# Changes to a nanobody facing a Bacteroides replicative DNA helicase

The starting design was a nanobody (VHH) modelled against a largely helical segment of the replicative DNA helicase of Bacteroides, which it met with both its CDR loops and its framework. All structures and binding effects described here were computed, and none was measured experimentally.

Target sequence: MSEIINPQDAELEEIILGSCLIESKAITLIADILRPEAFYNEKNLEIYATLQSMYRNGQKIDIITVKEELARRGKLEFIGGPYTLAHISGV

Starting design: EVQLVESGGGLVQAGGSLRLFCAASGFTLDDYVNAWLRQAPGKRREWVALIVGEDDEVYADSVKDRFTISRDNAKNTVSLQMNSLKPEDTAIYFCARMDNNGRSLWGQGTQVTVSS

Computed backbone of the complex, before any changes:
């Protein structure tokens, strides 16, 4: 579904994802409040769904482990490759 | 009207303290992801702290042990206590929240300037 995304919504999506990639405690706080469907950007939705799943399975979360899990799911290229994770984590 | 309004910014000497406030009107803060973010001149906006639920907080490494985010449900405000301020903390500070549908609401920002 292609929709026009409010730029401020997109920026906050990336900031929240970046916090989860850098600080693993962030996903523990957010996972019960935000559903993946809250993310308008399909790539951000997939990254968040992956984070949420990893958290619930007790997996360690950092940029490397998330990259590996996205690759395992066949989704790393879909989200734009490792560059996307590096970019989000730098915000 | 639904809005967030920041206050408490200003000029402070390095090593000093400042407390920022974010007041919500038209909605209650208590079931959202609430955040403080900042943007220094010429840099991207970066997160500073998140608060979720009643007292669950996470901080960026650059501000850990110096900044404290808190929420006052009676006043419908989120605040940021900033201690041991450094010139590097100089930025416009923004309050924001994200709801369950991914909609953001941002305040206008408040300037914090830390002199050396």
């Amino acid at each position: 579904m292609s929709e026009i995304i409010n730029p401020q919504d997109a920026e906050l999506e990336e900031i929240i994802l970046g916090s989860c990639l850098i600080e693993s405690k962030a996903i523990t706080l957010i996972a019960d409040i935000l559903r993946p469907e809250a993310f308008y950007n399909e790539k951000n939705l997939e990254i968040y769904a992956t984070l949420q799943s990893m958290y619930r399975n007790g997996q360690k979360i950092d940029i490397i482990t998330v990259k590996e899990e996205l690759a395992r799911r066949g989704k790393l290229e879909f989200i734009g490759g490792p560059y996307t994770l590096a970019h989000i984590s730098g915000v | 009207e639904v809005q967030l309004v920041e206050s408490g910014g200003g000029l402070v000497q390095a090593g000093g303290s400042l407390r920022l406030f974010c007041a919500a009107s038209g909605f209650t803060l208590d079931d959202y992801v609430n955040a403080w973010l900042r943007q220094a001149p010429g840099k991207r906006r970066e997160w500073v702290a998140l608060i979720v639920g009643e007292d669950d907080e996470v901080y960026a490494d650059s501000v850990k042990d110096r900044f404290t985010i808190s929420r006052d449900n009676a006043k419908n405000t989120v605040s940021l206590q900033m201690n041991s301020l450094k010139p590097e903390d100089t930025a416009i500070y923004f309050c924001a929240r994200m709801d369950n549908n991914g909609r953001s609401l941002w305040g206008q920002g408040t300037q914090v300037t830390v002199s050396s």

Residues are numbered sequentially along each chain, not by an antibody scheme. The binder's V33 in CDR1 and V52 and V58 in CDR2 covered a nonpolar patch formed by target A26, L29, I30 and I33. In CDR3, M98 lay against target L12, E13, I16 and L34, while R103 and S104 engaged target D9. Framework L37, W47 and W106 added packing, and binder R45 and K64 formed salt bridges with target E11 and E23, respectively. Each step altered the best design so far, called the current lead.

## V58→G + N101→Y

The V58→G + N101→Y variant was predicted to be a weaker binder than the starting design and was set aside. Binder V58 had rested on target E23, A26 and L29, whereas N101 had only grazed the target. Glycine offers no side chain for that packing, a plausible cost, but the variant could not be placed reliably.

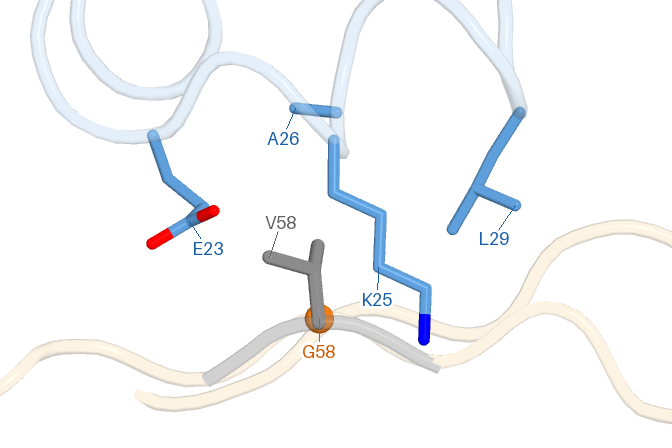
V58→G, with the variant laid onto the earlier pose, showing the old side chain in gray, the new residue in orange and target E23, K25, A26 and L29 in blue. These views use one predicted model apiece and draw its polar contacts as dashes; the discussion ignores those that don't recur across predictions.

## V58→I + D99→Y + N101→F + G102→R

Predicted binding with V58→I + D99→Y + N101→F + G102→R held about level, so the starting design remained the current lead. The pose shifted, bringing binder I58 onto target L29, I30 and I33, while the new CDR3 side chains made little contact. Binder M98 gained packing, but E57 and S104 lost their hydrogen bonds to the target, perhaps cancelling the benefit.

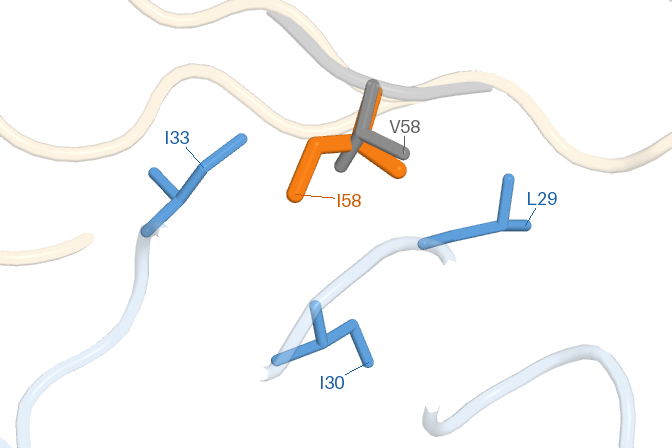
V58→I beside target L29, I30 and I33, with the old binder laid onto the new pose.

## S104→P

Carrying S104→P, the modelled complex appeared more stable, and this variant became the current lead. Proline gave up serine's hydrogen bonds to target D9 but still lay against D9 and L12. Binder L37 gained contact with target L12, and M98 with A38 and F39, although R103 lost its packing on target Y40. Proline's constrained backbone may have settled CDR3 into a better-fitting shape.

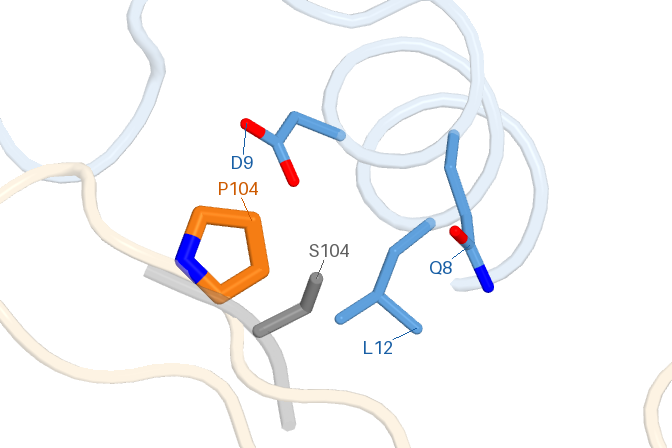
S104→P beside target Q8, D9 and L12.

## V52→F + E57→L + R97→I + P104→I

The computed outcome of V52→F + E57→L + R97→I + P104→I was a large loss of engagement, and none of the changes was kept. No dependable pose emerged. Phenylalanine may have been too bulky where binder V52 had met target L29 and I33, and the helpful proline was also removed, but the effects could not be separated.

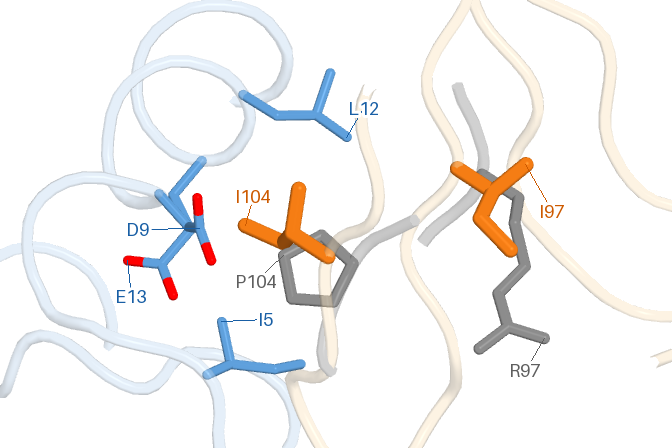
P104→I + R97→I beside target I5, D9, L12 and E13.

## R97→Y + N100→K

R97→Y + N100→K was expected to weaken binding and was not retained. In CDR3, N100 had hydrogen-bonded to the backbone of target I33 and R35 and packed against L34 and R35. Lysine lost these bonds and only skimmed L34 and A38. Binder position 97 stayed marginal to target L12, making the missing amide a plausible, though unisolated, cause.

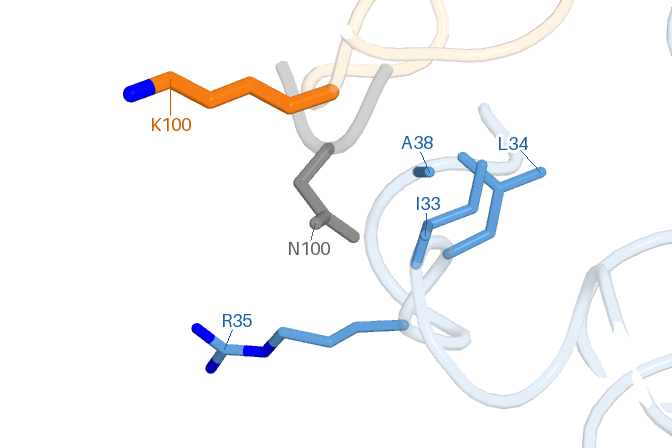
N100→K beside target I33, L34, R35 and A38.

## D31→Y + L50→D + E57→P + G102→I

The D31→Y + L50→D + E57→P + G102→I variant was predicted to be a far weaker binder and was discarded. With no reliable pose, explanation rests on the earlier contacts. Aspartate at binder position 50 would bring charge near nonpolar target A26 and I30, and proline could disturb the backbone hydrogen bond between binder E57 and target K25.

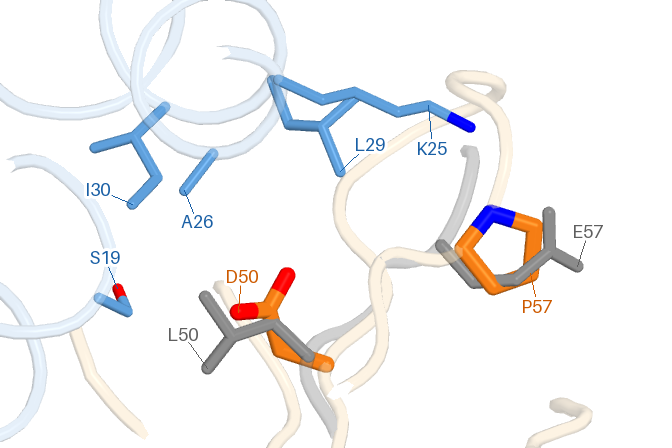
L50→D + E57→P beside target S19, K25, A26, L29 and I30, with the variant laid onto the earlier pose.

## L50→P + D99→Y

Modelled binding with L50→P + D99→Y worsened greatly, leaving the current lead in place. Both original residues had touched the target only lightly, and the variant's placement was uncertain. Since D99→Y had been tolerated in an earlier combination, suspicion falls on proline, which may have distorted the strand entering CDR2.

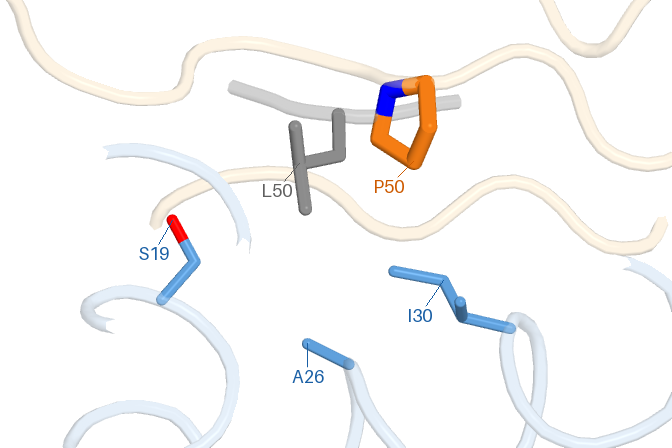
L50→P beside target S19, A26 and I30.

## R97→K + N100→L

With R97→K + N100→L, the computed complex appeared less stable than the current lead, and the pair was dropped. Binder L100 lay against target I33, but its hydrocarbon side chain could not reproduce asparagine's hydrogen bonds to the target backbone. Binder K97 remained peripheral. Nonpolar contact seemed a poor substitute for those bonds, although losing R97 may also have mattered.

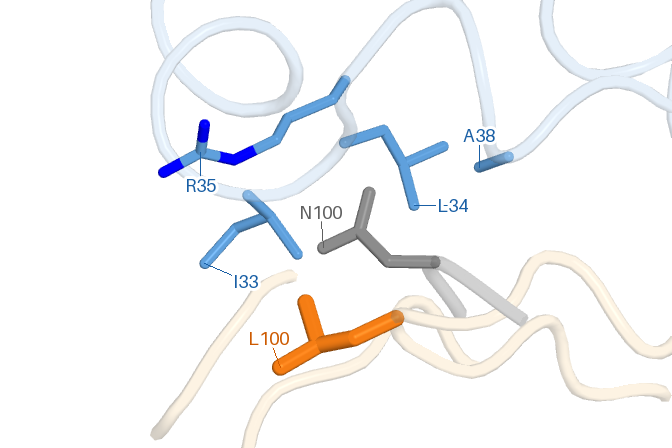
N100→L beside target I33, L34, R35 and A38.

## V52→M

The predicted result of V52→M was a large loss of engagement, so valine stayed. It had fitted against target L29 and I33, and with methionine no trustworthy pose was found. Both residues are hydrophobic, so this single change suggests that this CDR2 position had little room for a longer side chain.

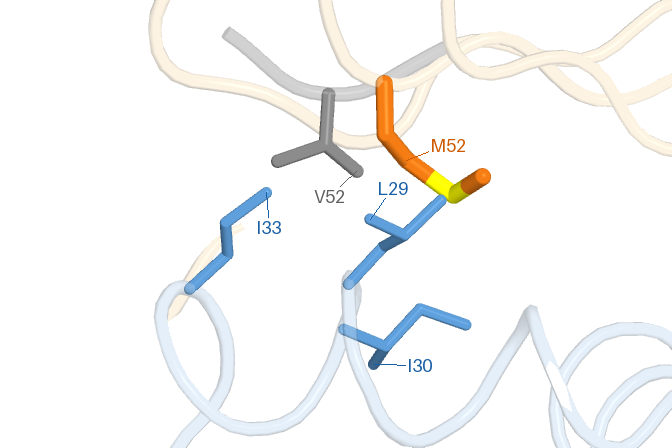
V52→M beside target L29, I30 and I33.

## V52→G + G53→S + M98→R + D99→S

V52→G + G53→S + M98→R + D99→S was expected to weaken binding severely and was rejected. Binder M98 had occupied a hydrophobic site lined by target L12, I16, L34, A38 and F39, where burying arginine's charge would probably be costly. The accompanying changes and the lack of a credible pose leave this an inference.

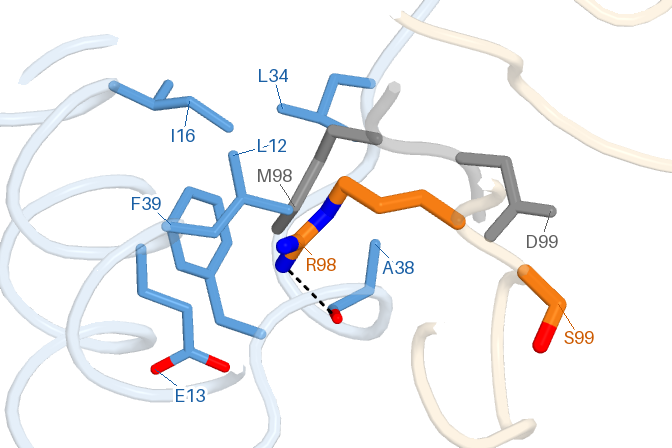
M98→R + D99→S beside target L12, E13, I16, L34, A38 and F39.

## V33→M + L50→G + D56→W + P104→D

The V33→M + L50→G + D56→W + P104→D variant was computed to be a much weaker binder and went no further. Its position on the target was unresolved. The changes redistributed bulk over target L29 and I30 and would put a negative charge beside target D9, so poor fit and repulsion were both possible causes.

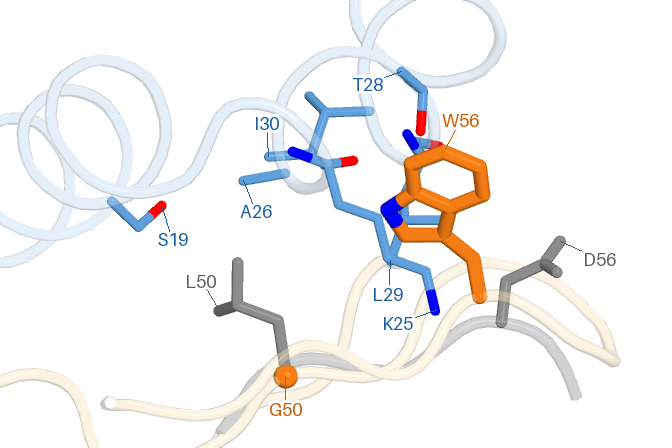
D56→W + L50→G beside target S19, K25, A26, T28, L29 and I30, with the variant laid onto the earlier pose.

## V33→L + D99→S

Predicted binding with V33→L + D99→S improved, and both changes joined P104 in the current lead. Binder V33 had contacted target I30 and L34, whereas the longer leucine reached I16 and I30, possibly filling the space between the helices better. Binder S99 stayed peripheral, while R103 gained a salt bridge with target D9 and packing on Y40. Either change could have contributed.

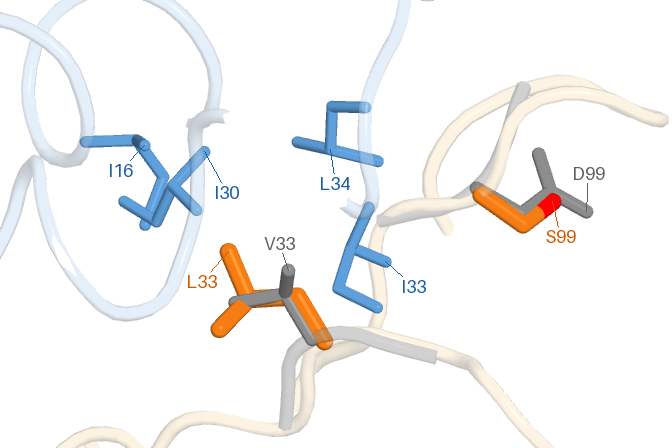
V33→L + D99→S beside target I16, I30, I33 and L34.

## S99→A

Carrying S99→A, the modelled complex appeared about as stable as the current lead, which kept its serine. Both side chains merely brushed target L34 and A38, suggesting that the hydroxyl added little to the interface.

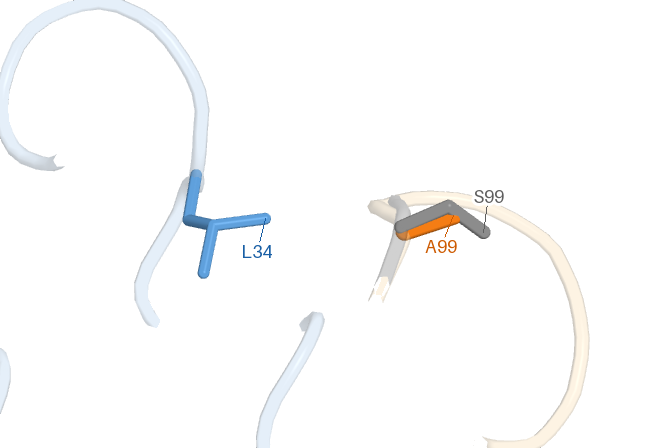
S99→A beside target L34.

## L50→Y + V52→G + G102→A + R103→P

The computed outcome of L50→Y + V52→G + G102→A + R103→P was an improvement, and all were carried forward. Where binder L50 had made only glancing contact, tyrosine packed against target I16, S19, L29 and I30 and hydrogen-bonded to S19. Binder G52 lost most of valine's contact but may have made room for the ring, and A102 remained marginal. Binder P103 gave up the salt bridge to target D9, and E57 lost its hydrogen bond to target K25. The new packing plausibly outweighed these losses, though no change was tested alone.

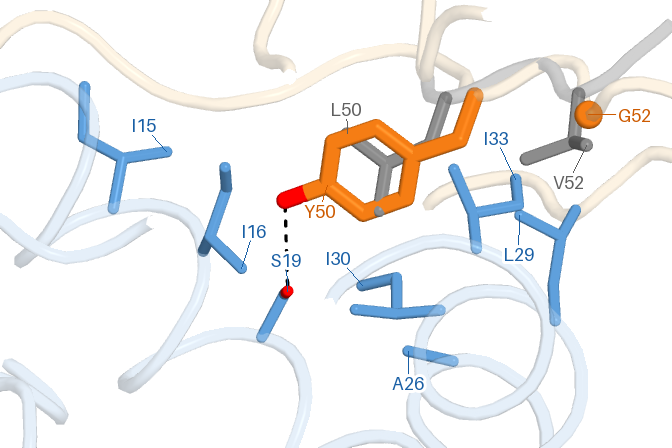
L50→Y + V52→G beside target I15, I16, S19, A26, L29, I30 and I33.

## L33→A

L33→A was expected to weaken binding greatly, and leucine was retained. The binder's L33 had spanned target I16, I30 and I33, but alanine reached only the last of these. The salt bridge between binder K64 and target E23 also disappeared, as did packing between binder L37 and target L12. Leucine's reach therefore appeared to support the wider interface.

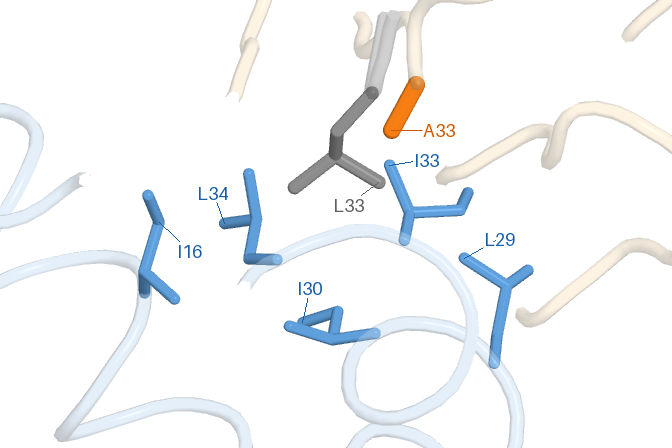
Binder L33→A beside target I16, L29, I30, I33 and L34.

## Y50→V + N100→D

The Y50→V + N100→D variant was predicted to bind far more weakly than the current lead and was set aside. Valine lost tyrosine's packing and hydrogen bond, scarcely reaching target L29. Binder D100 formed a salt bridge with target R35 but lost the hydrogen bonds to the target backbone. The new charge pair apparently could not offset the combined losses.

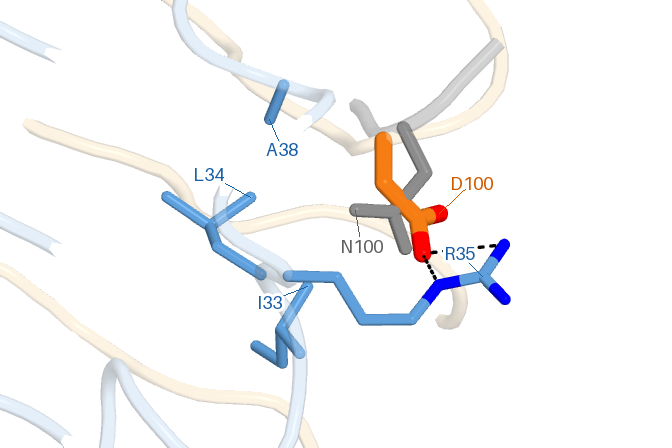
N100→D beside target I33, L34, R35 and A38.

## R97→K + S99→T

Modelled binding with R97→K + S99→T worsened, and neither change was kept. Both positions made only faint contact before and after, which explains little. Elsewhere, binder Y32 and L33 gained packing around target L34, while Y50 lost target L29 and both V58 and K64 lost target E23. These conservative changes may have acted indirectly through the shape of CDR3.

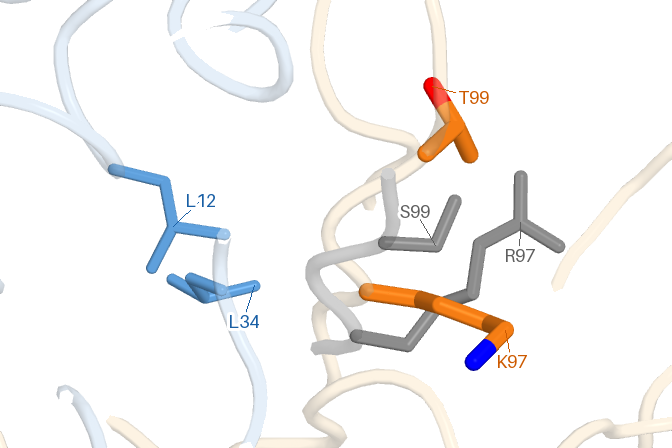
S99→T + R97→K beside target L12 and L34.

## G53→S

With G53→S, the computed complex appeared about as stable as the current lead, so glycine remained. Either residue only grazed target I33, suggesting that this edge of CDR2 could accept a small side chain without profiting from it.

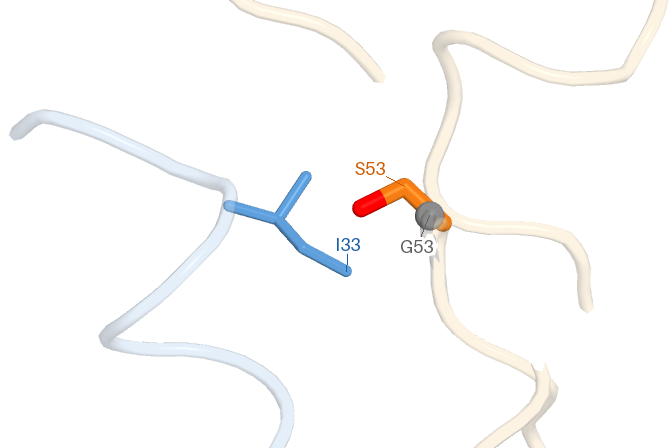
G53→S beside target I33.

## The resulting design

The best design overall carried V33→L + L50→Y + V52→G + D99→S + G102→A + R103→P + S104→P. It was predicted to bind far better than the starting design, and its interface was modelled with confidence.

Final design: EVQLVESGGGLVQAGGSLRLFCAASGFTLDDYLNAWLRQAPGKRREWVAYIGGEDDEVYADSVKDRFTISRDNAKNTVSLQMNSLKPEDTAIYFCARMSNNAPPLWGQGTQVTVSS

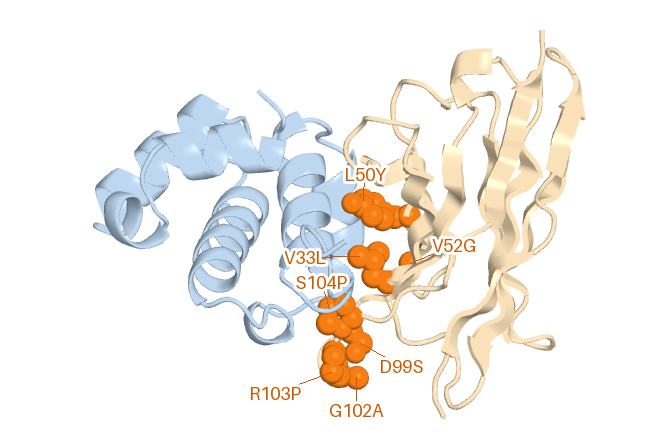
The whole final complex, with the target in pale blue, the binder in pale orange and the side chains that differ from the start as orange spheres.

## What this target wants from a binder

The predictions favored filling the hydrophobic surface around target I16, L29, I30 and I33. The clearest evidence was for leucine over alanine at binder position 33. Tyrosine at 50, introduced with glycine at 52, supplied both a broad ring and a hydrogen bond to target S19. In CDR3, the favored design had methionine at 98 for the site around target L12 and F39, asparagine at 100 for the backbone of target I33 and R35, and proline at 104. Nonpolar binder V58, framework packing and the salt bridges from R45 and K64 completed the interface, while positions 53 and 99 tolerated small alternatives.

The predictions disfavored alanine at binder position 33 and methionine at 52. Less certainly, because the changes came in combinations, they argued against charge at 50, 98 or 104, a small residue or proline at 50, and glycine at 58. Every variant that replaced binder N100 or R97 was also predicted to bind less well, so both are best preserved, even though R97 hardly met the target.